# Designing a nanobody against a CheY-like protein

The target is a CheY-like chemotaxis protein from Thermonema. The binding site spans helical surfaces and a neighbouring strand.

Target sequence: MSSFPLYCLIDDDEISNLISATIIQKVTNAQVVTFTRASEALEYLQHTERLPDAIFLDINMPEMNGWEFLEALETLPDAIKDMLQIYMLSSSIDIEDQRKAETYKRVKGYIAKPLSPDKMMTTVASS

Starting nanobody: QVQLQESGGGLVQAGGSLRLSCAASGRTFGIRNAGWFRQAPGTEREFVAAIKVSSGSTYYADSVKGRFTISIDKAKNTVYLQMNSLKPEDTAVYYCAALVLEARSALQLYWGQGTQVTVSS

Predicted starting complex, target first:
Amino acid sequence: MSSFPLYCLIDDDEISNLISATIIQKVTNAQVVTFTRASEALEYLQHTERLPDAIFLDINMPEMNGWEFLEALETLPDAIKDMLQIYMLSSSIDIEDQRKAETYKRVKGYIAKPLSPDKMMTTVASS
Amino acid sequence: QVQLQESGGGLVQAGGSLRLSCAASGRTFGIRNAGWFRQAPGTEREFVAAIKVSSGSTYYADSVKGRFTISIDKAKNTVYLQMNSLKPEDTAVYYCAALVLEARSALQLYWGQGTQVTVSS
Repeated sequence: MSSFPLYCLIDDDEISNLISATIIQKVTNAQVVTFTRASEALEYLQHTERLPDAIFLDINMPEMNGWEFLEALETLPDAIKDMLQIYMLSSSIDIEDQRKAETYKRVKGYIAKPLSPDKMMTTVASS
Repeated sequence: QVQLQESGGGLVQAGGSLRLSCAASGRTFGIRNAGWFRQAPGTEREFVAAIKVSSGSTYYADSVKGRFTISIDKAKNTVYLQMNSLKPEDTAVYYCAALVLEARSALQLYWGQGTQVTVSS
């Protein structure tokens, strides 16, 4: 194993990104890259030499929300989209959103914000 | 790349004040936000305060609101944490962190080395 995991965090809230990135790195030792716009993350995925091992994806974002991001992923080459594992982030406990998340095969989990070390440990343990 | 270096820690009596500094060097023009975190022995690292570089908007953990002030001197590429009315429970190693713009709109997390703050009763 020549490198630590690479995780991608997509959330339009810059401070939420800072806090969540520190938790992810502390628990997993992963390198973390963040985006405040889902469209910018899509552009990154199409041109990066190293795909992230997982994506943490906020649902409520302006311009392109988390669901629209998931739909846009399906238009990408199989070499990209088949390598991605998605964890949805939500600011609320919404059973309909959780059920919707489960309909996407690339979505591996649903995490209520705020992200915490315990939630991150649970996420890592089940992957 | 960006390097972050904290300073200003030390021993202080309860009720006292300290100012922490986090000096950034390297490709600092890409820094989008910065913040302070702290960790006491046997505990998880916790959020203290953050600032958005573009707007100057500040954010604080409830435990420090009204006592701590985060600020930035863009000319010196330095973020400050002014800590007033210090309590023994503020004792921790304080870390500076920042999200820095890299290629293709990606922001990457950087940490400082930490500075010890000890508040005696």

All structures and binding effects here come from computation rather than experiment. Numbering is sequential along each chain, not by an antibody scheme. Each round mutates the baseline, the best nanobody so far, which carries forward unless replaced.

## Round 1

What happens with glutamate in place of Lys52 and isoleucine in place of Tyr59, both in CDR2?

The ranking hardly moves, and the baseline stays. Ile59 keeps tyrosine's contact with target Ile15. Glu52 trades that partner for target Glu14, where like-charge repulsion may offset any gain.

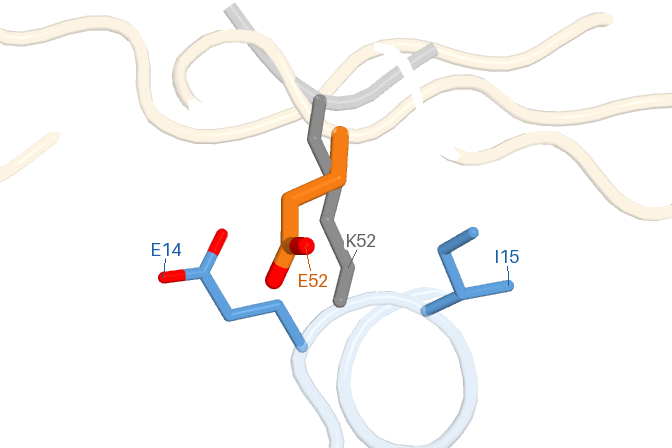
Glutamate in place of Lys52 near target Glu14 and Ile15, with the old side chain gray, the new orange and target residues blue. The close-ups each come from a single predicted structure, whose polar contacts are dashed; the description keeps to bonds found in a majority of the models.

## Round 2

How do valine in place of Ala97 and arginine in place of Leu109 affect CDR3?

The design ranks far worse, with no reliable binding arrangement. Ala97 only grazed target Leu18, while Leu109 rested on target Ala21, Thr22 and Gln25. A charge may suit that patch poorly, though valine could also be responsible.

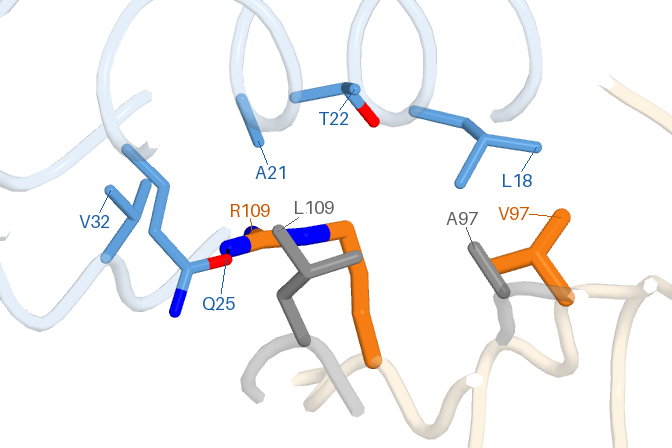
Arginine in place of Leu109 and valine in place of Ala97, near target Leu18, Ala21, Thr22 and Gln25.

## Round 3

What follows from methionine in place of Leu99 and serine in place of Ala106, both in CDR3?

Predicted binding is worse. Met99 keeps target Leu18 but exchanges Asn17 for Thr34, and binder Asn33 loses its contacts. Ser106 still meets target Phe35 and Tyr44, aromatic rings that may prefer nonpolar alanine. Neither mutation is isolated.

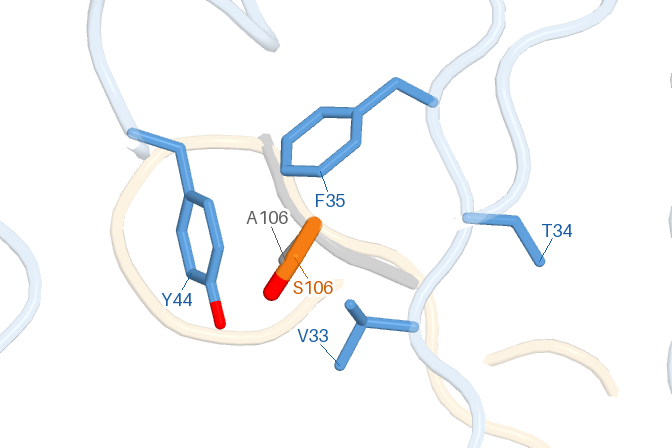
Serine in place of Ala106, beside target Phe35 and Tyr44.

## Round 4

What about arginine in place of both Gly35 in CDR1 and Ser105 in CDR3?

This ranks far worse, and its placement becomes uncertain. Gly35 skimmed target Leu18, and Ser105 lay against target Phe35 and Glu40. Either spot may lack room for arginine, despite the acidic neighbour at 105.

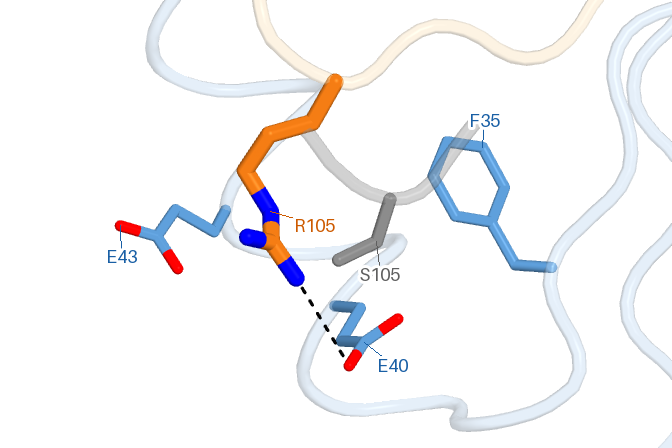
Arginine in place of Ser105, near target Phe35, Glu40 and Glu43.

## Round 5

What does tyrosine in place of Arg104 do in CDR3?

It ranks about level, leaving the baseline unchanged. The ring retains arginine's contact with target His47 and adds Tyr44. Aromatic rings often pair well, but here the extra contact brings no predicted benefit.

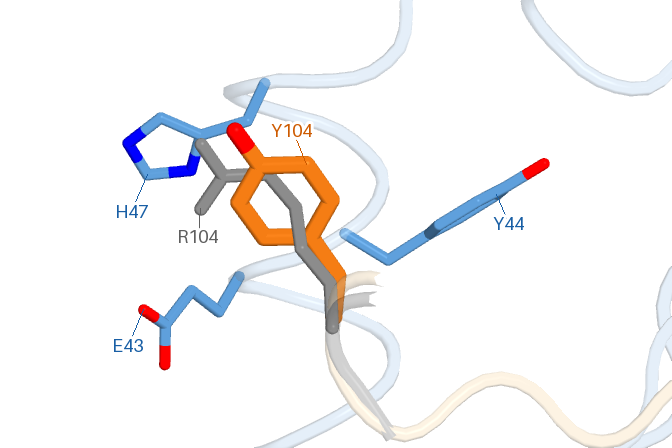
Tyrosine in place of Arg104, near target Tyr44 and His47.

## Round 6

How does CDR3 respond to asparagine in place of Leu99 and valine in place of Leu107?

The pair ranks far worse and yields no dependable complex. Leu99 covered target Asn17 and Leu18, while Leu107 made a backbone hydrogen bond to target Thr34. Polar asparagine may forfeit hydrophobic packing, or branched valine may disturb the loop.

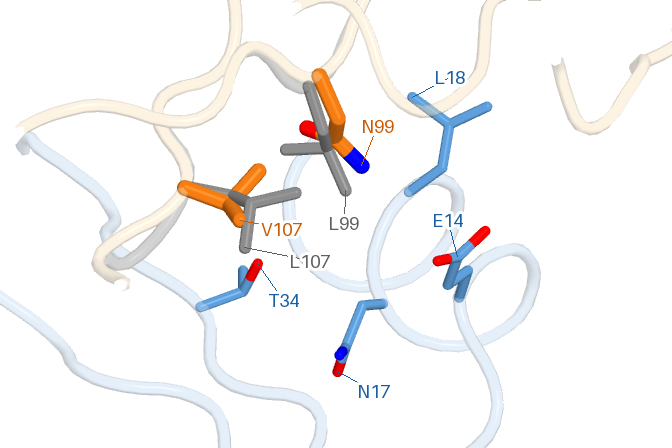
Asparagine in place of Leu99 and valine in place of Leu107, near target Asn17, Leu18 and Thr34.

## Round 7

What comes of isoleucine in place of Tyr59 with lysine in place of Arg104?

Binding is predicted to be far worse. Ile59 still meets target Ile15, whereas Lys104 only brushes target Phe35 and His47, loosening arginine's hold on the latter. Round 1 tolerated Ile59, so suspicion falls on lysine, though these contacts hardly explain so large a drop.

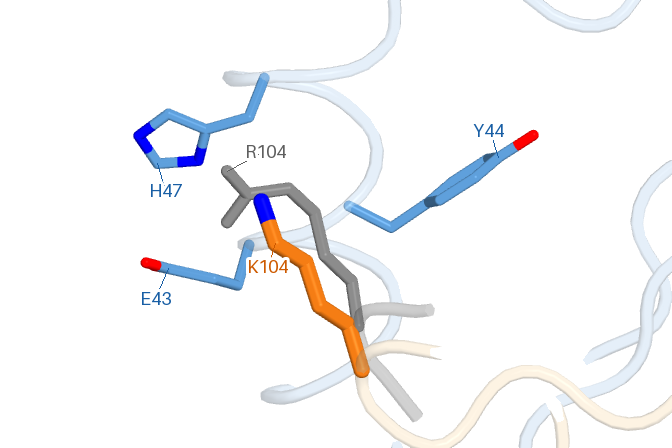
Lysine in place of Arg104, near target Tyr44 and His47.

## Round 8

How does the design fare with threonine in place of Leu99 and histidine in place of Gln108 in CDR3?

It ranks worse. Shorter Thr99 loses target Asn17 and scarcely reaches Leu18. His108 settles against target Val33, where glutamine only grazed Gln31 and Val32. Binder Lys52 gains a salt bridge to target Glu14, but binder Asn33 loses target Leu18 and binder Leu109 loses target Thr22. Thinner helix coverage may outweigh the gains.

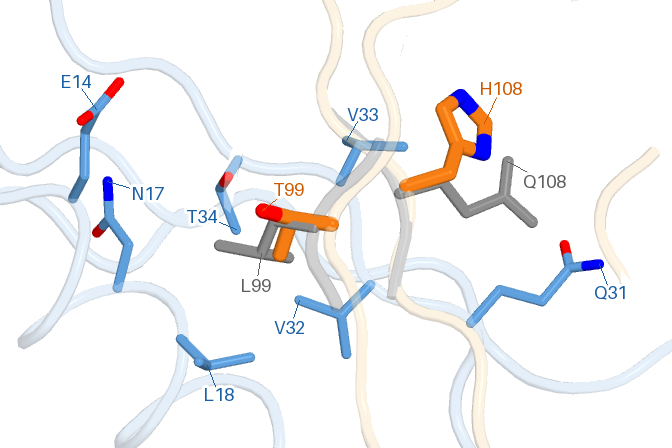
Threonine in place of Leu99 and histidine in place of Gln108, near target Asn17, Leu18 and Val33.

## Round 9

What is the effect of serine in place of Leu107?

The design ranks better and becomes the baseline. The backbone hydrogen bond to target Thr34 persists, so contacts alone do not explain the gain. Perhaps a small side chain lets the loop lie more comfortably along the strand.

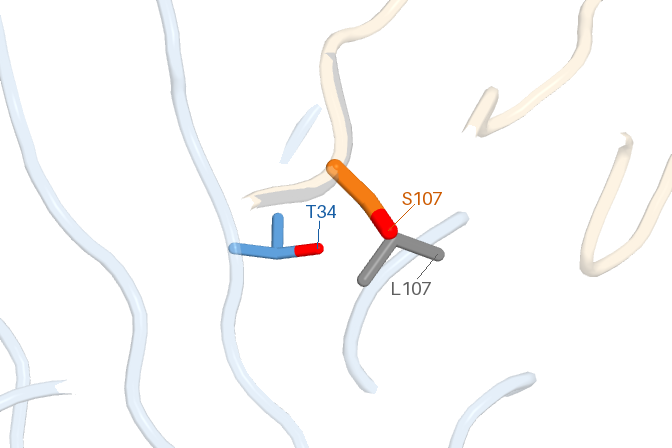
Serine in place of Leu107, beside target Thr34.

## Round 10

What happens with leucine in place of Gly35 and aspartate in place of Ser105?

The ranking is far worse, with no trustworthy placement. Leucine adds bulk where glycine just reached target Leu18, and aspartate brings negative charge where serine met target Glu40. Crowding and repulsion are both plausible.

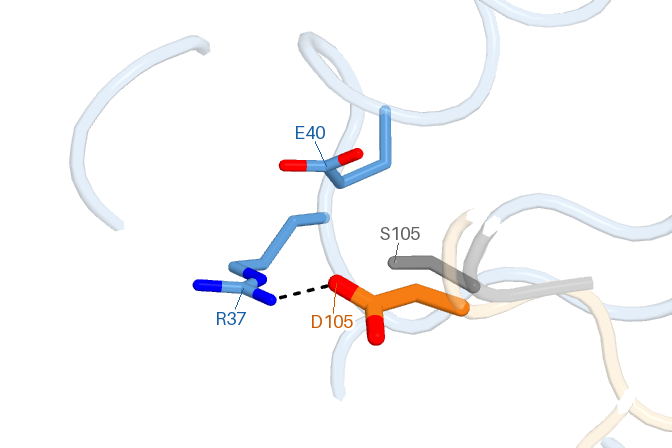
Aspartate in place of Ser105, near target Arg37 and Glu40.

## Round 11

What results from leucine in place of Tyr59 and alanine in place of Arg104?

Predicted binding is about the same, so the baseline holds. Leu59 preserves the hydrophobic contact with target Ile15. Ala104 gives up target His47 and finds no lasting partner, suggesting that this contact is dispensable and its loss was not lysine's problem.

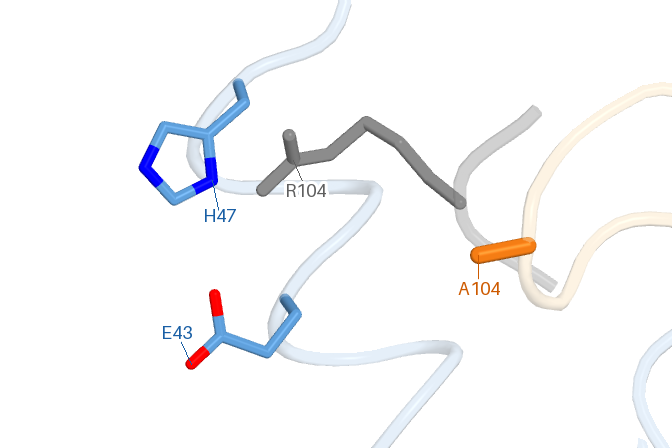
Alanine in place of Arg104, near target Glu43 and His47.

## Round 12

How do isoleucine in place of Ala97 and tyrosine in place of Ser105 perform?

Together they rank far worse. Ile97 presses on target Leu18 and Thr22, which alanine merely skimmed, and Tyr105 adds target Phe35 to Glu40. However, binder Asn33 and Phe37 lose target Leu18, and binder Ala50 loses target Ile15. The added bulk may prop the surfaces apart.

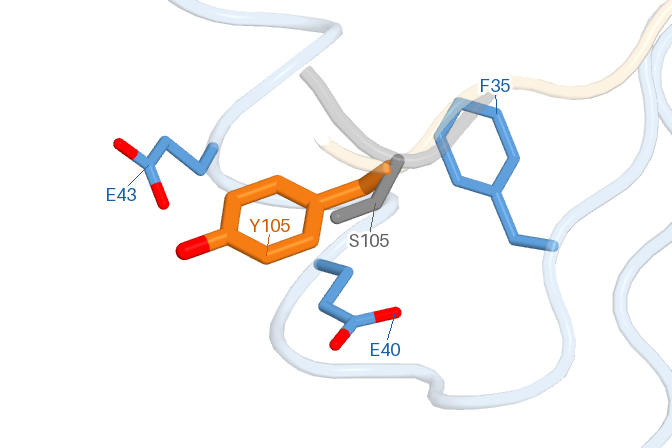
Tyrosine in place of Ser105, near target Phe35 and Glu40.

## Round 13

What does isoleucine in place of Ser107 change?

It is predicted to bind far worse. Ile107 keeps the backbone bond and also leans on target Thr34, which binder Leu99 stops touching. Binder Glu44 gains target Pro117, to no net benefit. As round 9 suggested, bulk at 107 seems to hinder the fit.

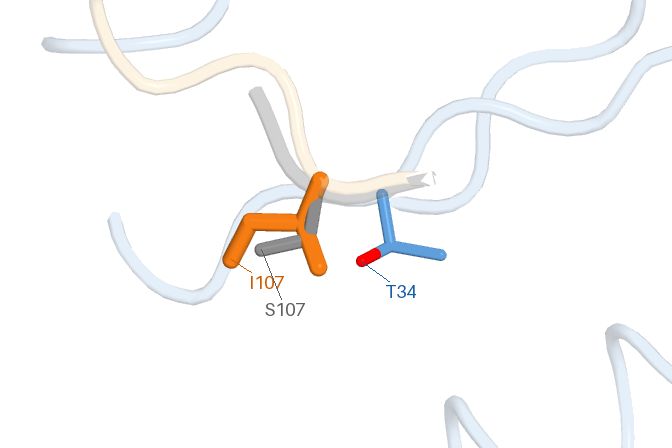
Isoleucine in place of Ser107, beside target Thr34.

## Round 14

What follows from isoleucine in place of Lys52 and glutamate in place of Gln108?

The pair ranks better, and both join Ser107 in the baseline. Ile52 keeps target Ile15, a natural hydrophobic partner, and also touches Glu14. Where glutamine only brushed the strand, Glu108 hydrogen-bonds to target Gln31 and rests on Val33. Binder Ala106 also gains Val33, while binder Asn33 loses its bond to target Glu14's backbone. Either mutation could supply the gain.

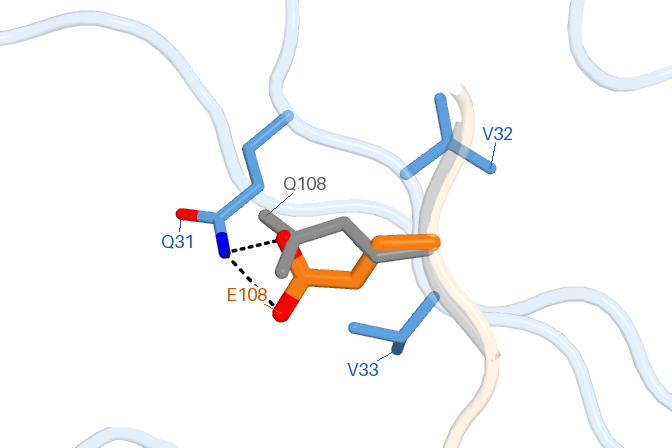
Glutamate in place of Gln108, beside target Gln31, Val32 and Val33.

## Round 15

How does proline in place of Ala103 affect CDR3?

The design ranks worse. Neither residue steadily touches the target, yet binder Arg104 loses target Tyr44 and binder Leu109 loses target Gln25. Proline's restricted backbone probably reshapes the loop.

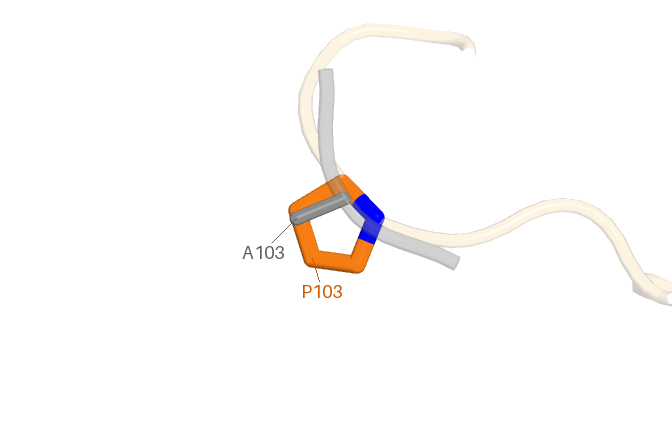
Proline in place of Ala103, with no target residue close enough to draw.

## Round 16

What about leucine in place of both Ser105 and Ser107?

Predicted binding is far worse. Leu105 keeps target Glu40 but loses Phe35, while Leu107 retains the backbone bond and adds side-chain contact with target Thr34. Leu107 undoes round 9's gain in the earlier setting; crowding at 105 may contribute too.

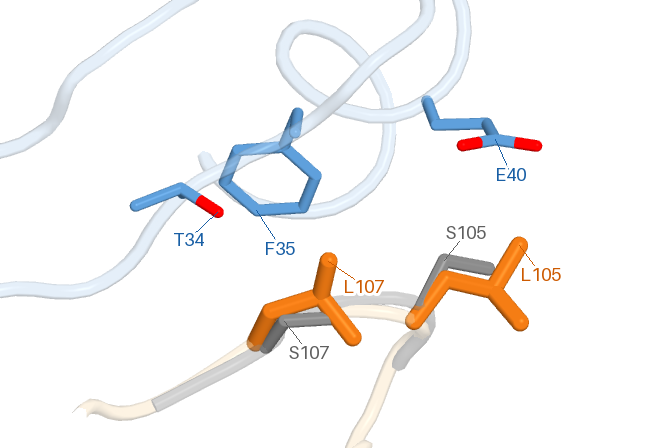
Leucine in place of Ser105 and Ser107, near target Thr34, Phe35 and Glu40.

## Round 17

What happens with lysine in place of Arg104 and arginine in place of Ser107?

This ranks worse. Arg107 keeps the backbone bond and forms a salt bridge with target Glu14, but Lys104 loses target Tyr44 and His47, only grazing Phe35. Lysine or bulk at 107 could be responsible.

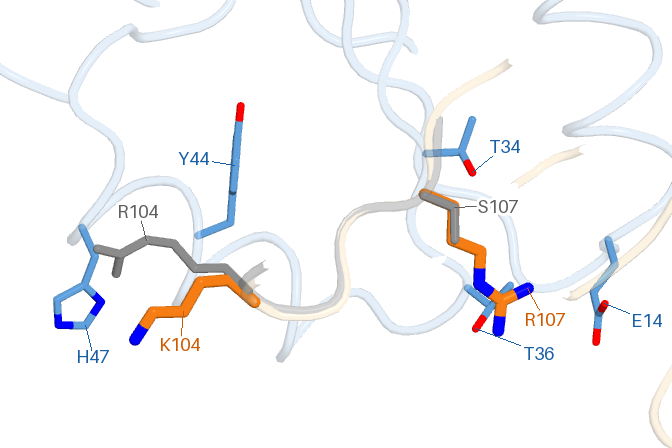
Arginine in place of Ser107 and lysine in place of Arg104, near target Glu14, Thr34, Tyr44 and His47.

## What the predictions favor

The best design, from round 14, carries Ile52, Ser107 and Glu108. It ranks far better than the start and has a confidently modelled interface.

Final nanobody: QVQLQESGGGLVQAGGSLRLSCAASGRTFGIRNAGWFRQAPGTEREFVAAIIVSSGSTYYADSVKGRFTISIDKAKNTVYLQMNSLKPEDTAVYYCAALVLEARSASELYWGQGTQVTVSS

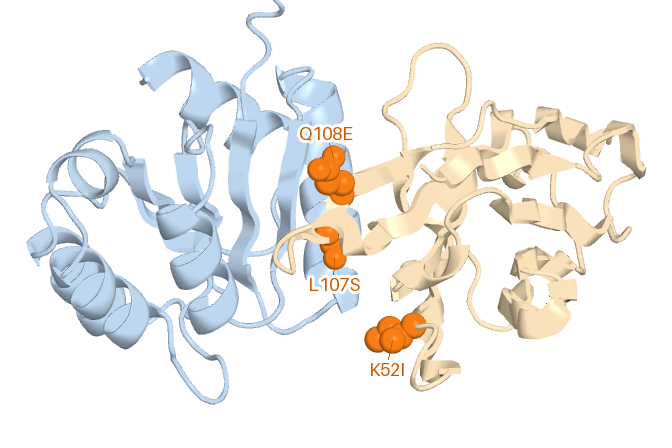
The final complex, with the target pale blue, the binder pale orange and side chains differing from the start as orange spheres.

On the helices, the predictions favor hydrophobic cover: binder Ala50, Ile52 and Tyr59 around target Ile15, and binder Phe37, Phe47, Leu99, Leu109 and Trp111 across target Leu18, Ile19 and Thr22. Position 59 also appears to accept leucine or isoleucine.

Along the strand, they favor small binder residues at 105 to 107, with serine at 107 bonding through its backbone to target Thr34, and Glu108 reaching target Gln31. Binder position 104 accepts arginine, tyrosine or alanine.

They disfavor bulk at binder position 107 and proline at 103. On evidence from paired mutations only, they also argue against enlarging binder positions 35, 97 or 105, replacing Leu99 or Leu109, and placing lysine at 104.